# Engineering a nanobody against a DUF6950 protein

The target was a DUF6950 domain-containing protein from Burkholderiales: MTELDDFVNARRAIPFEYFQHDCAHVAADWVKARTGHDALAPLRGEGAPLDGGSLLRALRFVRQAGGGADARASFIAAGEFLLGPARPGLTARRGDVVLARSGAKVGRVSGYSFGICTGAHVVAPGTDRLEFLPITSAEAAWSL

The starting nanobody, numbered sequentially along its chain, was: EVQLVESGGGLVQAGGSLRLSCVASGISSLSKLTAWYRQPPGNERDWVATIVNDGTFYADSVKGRFTVSRDNAKNTLYLQMNSLEPEDTATYYCWDFRARIWGQGTLVTVSS

All structures and outcomes here were predicted by computation, not measured.

## The CDR loops and the target's helices

The first design combined F57->V, Y58->Q and F97->E. Binder F57 had rested against target P49, R57, R60 and F61, Y58 had grazed target E46 and G47, and F97 had met target P42. The variant was predicted to bind far more weakly than the starting nanobody, which remained the template, the best design so far. No reliable pose emerged. Losing the broadly engaged F57 ring was one plausible cause.

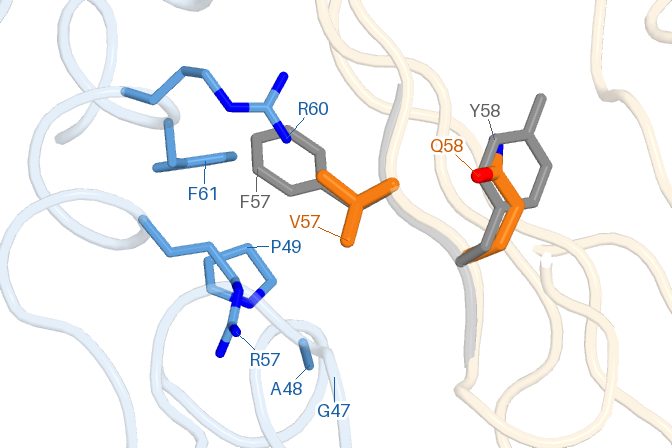
F57->V and Y58->Q are overlaid on the template's pose near target P49, R57, R60 and F61, with old side chains gray, new ones orange and target residues blue. Each close-up shows one of several predicted models, with close polar atoms joined by dashes; the discussion ignores those that don't recur across predictions.

The second design made K32->I and Y58->S. Binder K32 had leaned on target F81, while Y58 had skimmed the target's E46 and G47. The modelled grip became much looser, and the template was kept. With no dependable pose, contacts could not explain the loss.

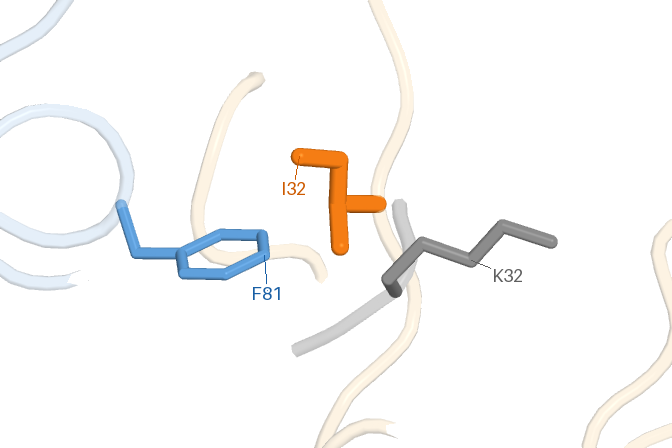
K32->I is overlaid on the template's pose beside target F81.

Next came K32->G, V52->I and N53->R. Binder K32 had touched target F81, V52 had sat against target F61, Q64, A65 and F81, and N53 had hydrogen-bonded to the target backbone at Q64 and A65. This design was predicted to bind better and became the template.

Binder R53 kept those hydrogen bonds and added packing against target A65 and F81. Binder I52 retained the valine's partners except Q64, G32 only brushed target F81, and R100 lost its bond to the backbone of target L82. The longer side chains at 52 and 53 may have covered the nonpolar patch more fully, although no change was tested alone.

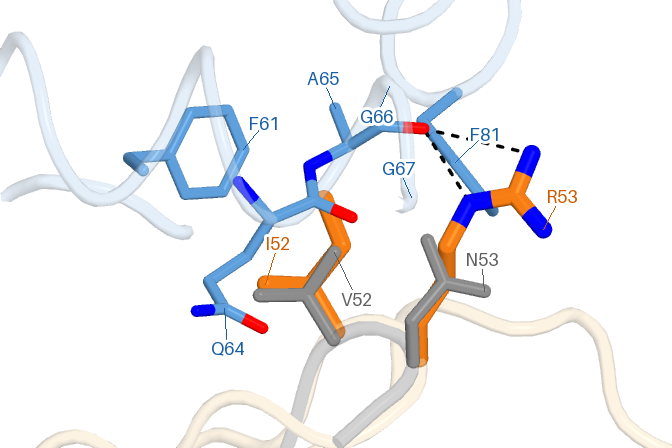
N53->R and V52->I are shown with target F61, Q64, A65 and F81.

In CDR3, F97->Y and R100->P replaced residues that had touched target P42 and H37, respectively. The variant was expected to keep roughly the affinity of the template, which stayed in place. Binder Y97 lay against target F81 and L82, W95 picked up target P42, and P100 had no lasting contact. Gains and losses may have cancelled.

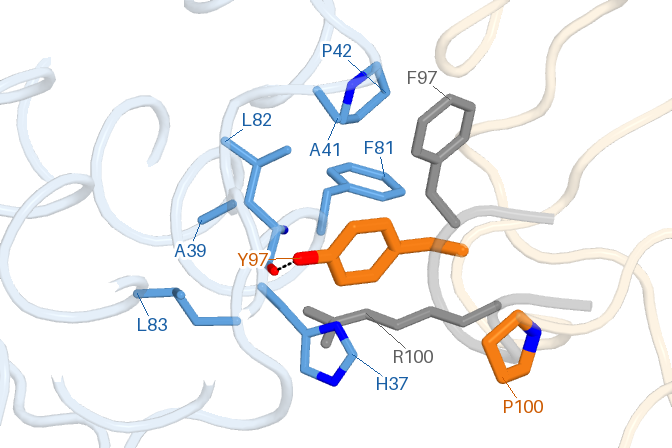
F97->Y and R100->P are shown with target H37, P42, F81 and L82.

Another design joined L33->M, G55->A and F97->M. Binder L33 had contacted target P42, F61 and F81, the G55 backbone had hydrogen-bonded to target Q64, and F97 had met target P42. Predicted affinity fell sharply, and the changes were dropped. No pose was trustworthy, but flexible methionine may have fitted less snugly than leucine, or alanine may have strained the CDR2 turn.

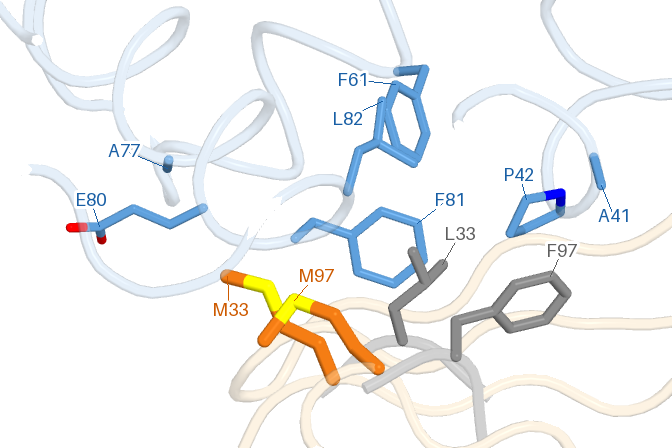
L33->M and F97->M appear with target P42, F61, F81 and L82.

G32->V and T56->I followed. Binder G32 had scarcely reached target F81, and the T56 backbone had hydrogen-bonded to target R60. Computed binding was weaker than that of the template, which was retained. The backbone bond survived, and binder V32 and I52 gained packing on target F81 and Q64, respectively. However, binder R53 lost its packing on target A65 and F81, suggesting that a branched residue at 32 crowded it.

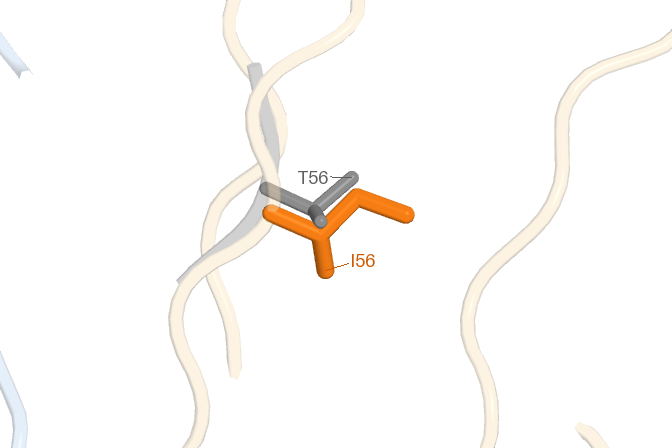
T56->I is shown with no target residue near enough to draw.

The next design made F97->P and R98->K. Binder F97 had rested on target P42, and R98 had hydrogen-bonded to the backbone of target E80. The binder was predicted to grip more tightly, and both changes entered the template. Its P97 only grazed target F81, and its K98 made no persistent contact, so the contacts did not explain the gain. Proline may have stiffened CDR3 in a useful shape.

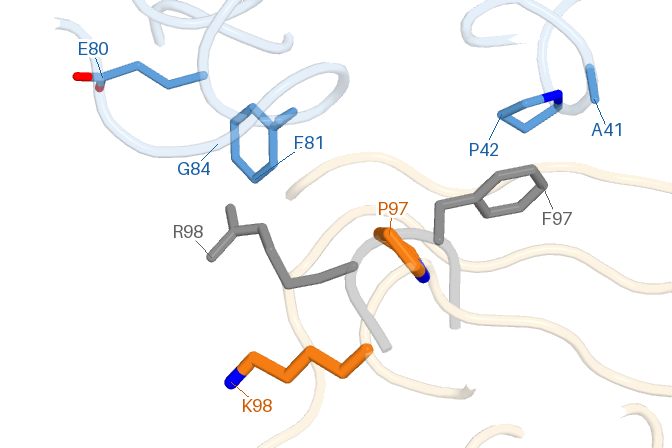
F97->P and R98->K appear with target P42, E80 and F81.

## The patch around target F61 and F81

S31->R was paired with L33->M. Binder S31 had lacked a stable partner, whereas L33 had nestled against target F61, F81 and L82. The pair was predicted to bind far worse than the template and was discarded. No credible pose was found. Both designs containing M33 had fared badly, hinting that leucine's shape mattered.

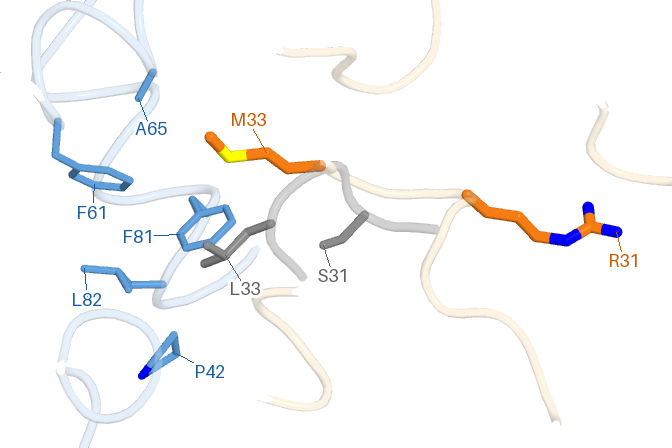
L33->M and S31->R are shown near target F61, F81 and L82.

I52->Y and F57->V altered CDR2. Binder I52 had contacted target F61, A65 and F81, and F57 had lain against target P49, R57, R60 and F61. The variant was expected to lose much of its affinity, so the template stood. Its placement was uncertain, but tyrosine may have overfilled one site while valine underfilled the other.

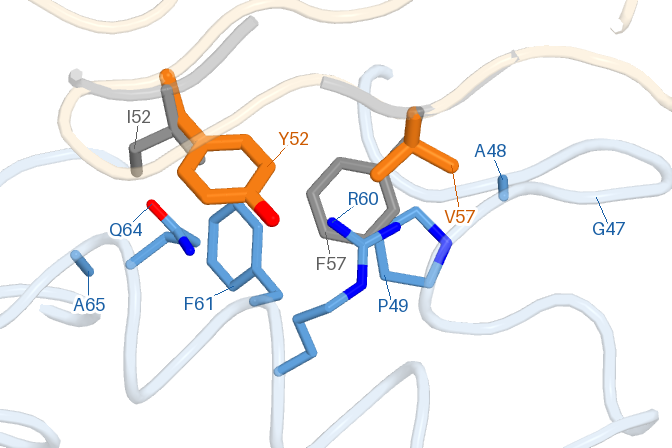
I52->Y and F57->V are overlaid on the template's pose near target P49, R60, F61 and A65.

L33->F, T56->S and P97->R came together. Binder L33 had touched target F61, F81 and L82, the T56 backbone had bonded to target R60, and P97 had brushed target F81. Computed affinity fell steeply, leaving the template unchanged. No convincing pose formed, so extra bulk or charge beside the nonpolar patch was only a possible explanation.

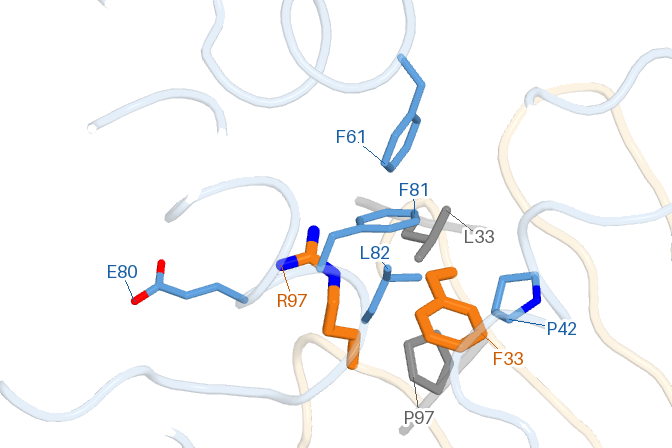
L33->F and P97->R are shown with target P42, F61, E80, F81 and L82.

S28->Y and I52->V changed one residue without a regular partner and another that had met target F61, A65 and F81. Predicted binding was far weaker than the template's, with no reliable pose, and neither change was kept. Valine had served in the starting nanobody, so either isoleucine's extra carbon mattered here or tyrosine disturbed CDR1.

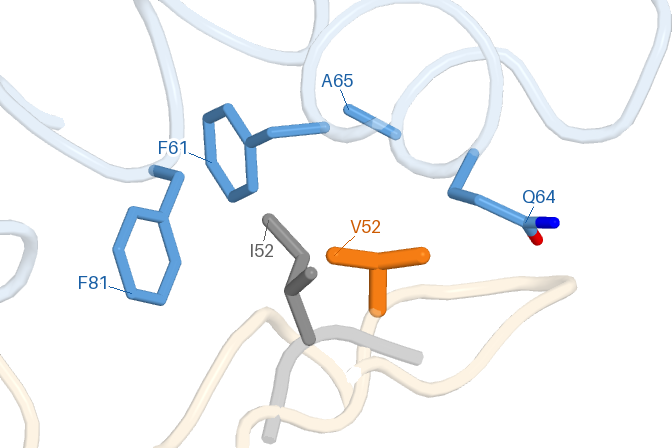
I52->V is shown with target F61, Q64, A65 and F81.

The following design carried I52->L, F57->Y and W95->K. Binder I52 had touched target F61, A65 and F81, F57 had met target P49, R57, R60 and F61, and W95 had covered target P42. It was predicted to bind far worse and was set aside. Although it could not be placed with confidence, lysine was probably a poor substitute for an aromatic ring against proline, and the subtler changes may also have contributed.

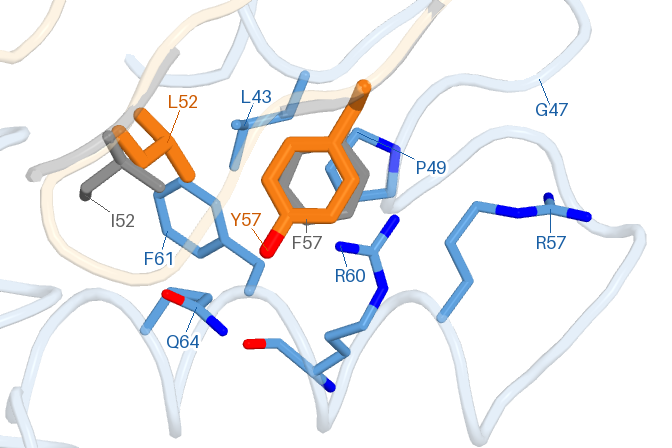
F57->Y and I52->L are overlaid on the template's pose near target P49, R57, R60 and F61.

S29->V, I52->V and P97->F were then combined. Binder S29 had made no lasting contact, I52 had sat against target F61, A65 and F81, and P97 had skimmed target F81. The variant was expected to lose a great deal of affinity and was not adopted.

Binder V29 stayed unengaged, V52 kept the isoleucine's partners, and F97 reached target P42. Elsewhere, binder L33 lost target L82, and Y37 lost its hydrogen bond to the backbone of target A41. The changes may have shifted how the whole nanobody sat.

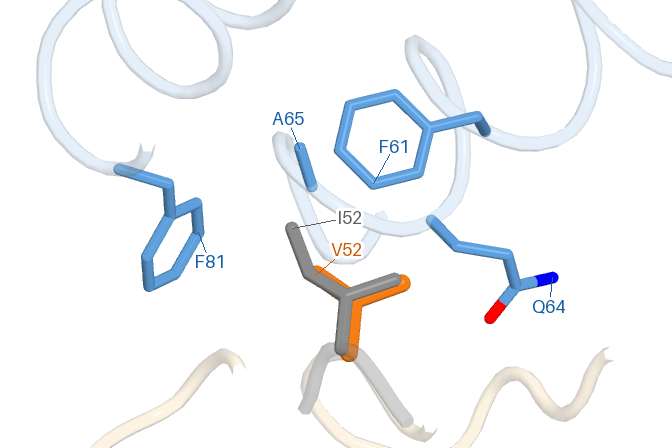
I52->V appears beside target F61, Q64, A65 and F81.

Another design introduced I52->F, R53->V and P97->M. All three original residues had reached target F81, the proline only lightly. Binder I52 had also touched target F61 and A65, and R53 had bonded to the target backbone at Q64 and A65. Modelled affinity dropped greatly, and the template was retained. No pose was dependable, but valine could not offer side-chain hydrogen bonds, and phenylalanine may have been too large.

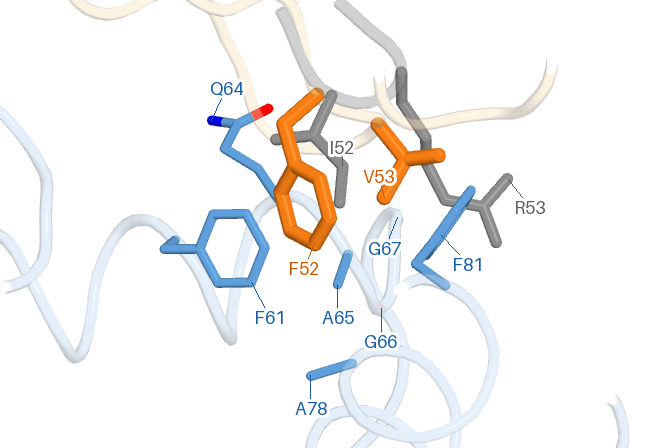
I52->F and R53->V are overlaid on the template's pose near target F61, Q64, A65 and F81.

## The surrounding backbone contacts

S31->D, L33->F and P97->S came next. Binder S31 had lacked a consistent contact, L33 had rested on target F61, F81 and L82, and P97 had grazed target F81. The design was predicted to bind much more weakly than the template and was rejected.

Binder F33 added target P42 and L43, S97 pressed against target F81, and Y37 gained a bond to the backbone of target P42, while binder D31 stayed free. However, binder T50 and D60 lost hydrogen bonds to the target backbone at P42 and E46, and binder R53 left target F81. The larger ring may have gained local packing at its neighbours' expense.

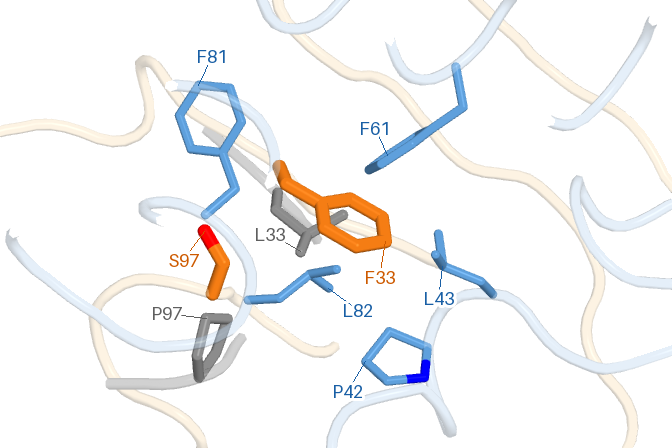
L33->F and P97->S are shown with target P42, L43, F61, F81 and L82.

G55->H was paired with Y58->H. The binder's G55 backbone had bonded to target Q64, and Y58 had lightly touched target E46 and G47. The predicted grip was far looser, so the template stayed. No reliable pose emerged. The turn may have required glycine, or Y58 may have supported the loop.

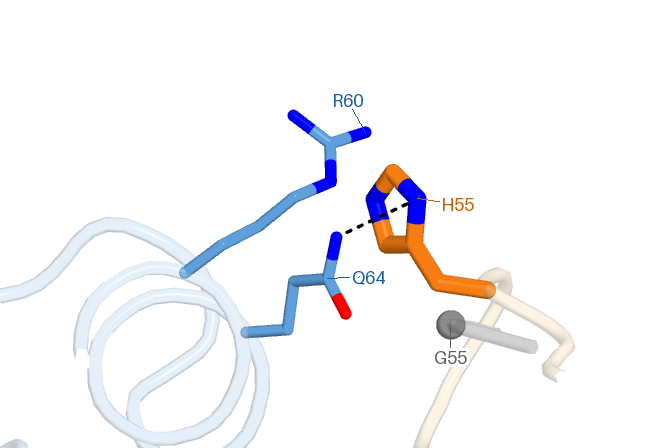
G55->H is shown with target R60 and Q64.

## The whole interface

The best design carried K32->G, V52->I, N53->R, F97->P and R98->K. It was predicted to bind far better than the starting nanobody, with moderate confidence in its modelled interface.

Its sequence was: EVQLVESGGGLVQAGGSLRLSCVASGISSLSGLTAWYRQPPGNERDWVATIIRDGTFYADSVKGRFTVSRDNAKNTLYLQMNSLEPEDTATYYCWDPKARIWGQGTLVTVSS

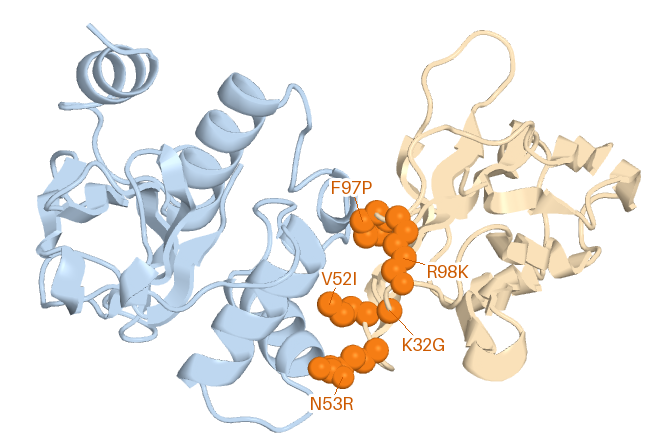
The final complex is shown with the target pale blue, the binder pale orange and side chains that differ from the start as orange spheres.

The predictions favored medium-sized aliphatic side chains, binder L33 and I52, against target F61 and F81. They favored aromatic rings nearby: binder F57 against target P49, R57, R60 and F61, binder W95 on target P42, and the unvaried binder W47 on target G45, G47 and A48. Binder R53 supplied both packing and hydrogen bonds, while binder Y37, T50, G55, T56 and D60 formed further bonds involving backbone atoms. Glycine at binder position 32 and proline at 97 were preferred despite making little contact.

Because changes always came in groups, each preference remained an inference. The predictions argued against resizing or reshaping binder residues 33, 52 and 57, placing a branched side chain at 32, replacing G55 or Y58, and adding local packing at the cost of the surrounding hydrogen bonds.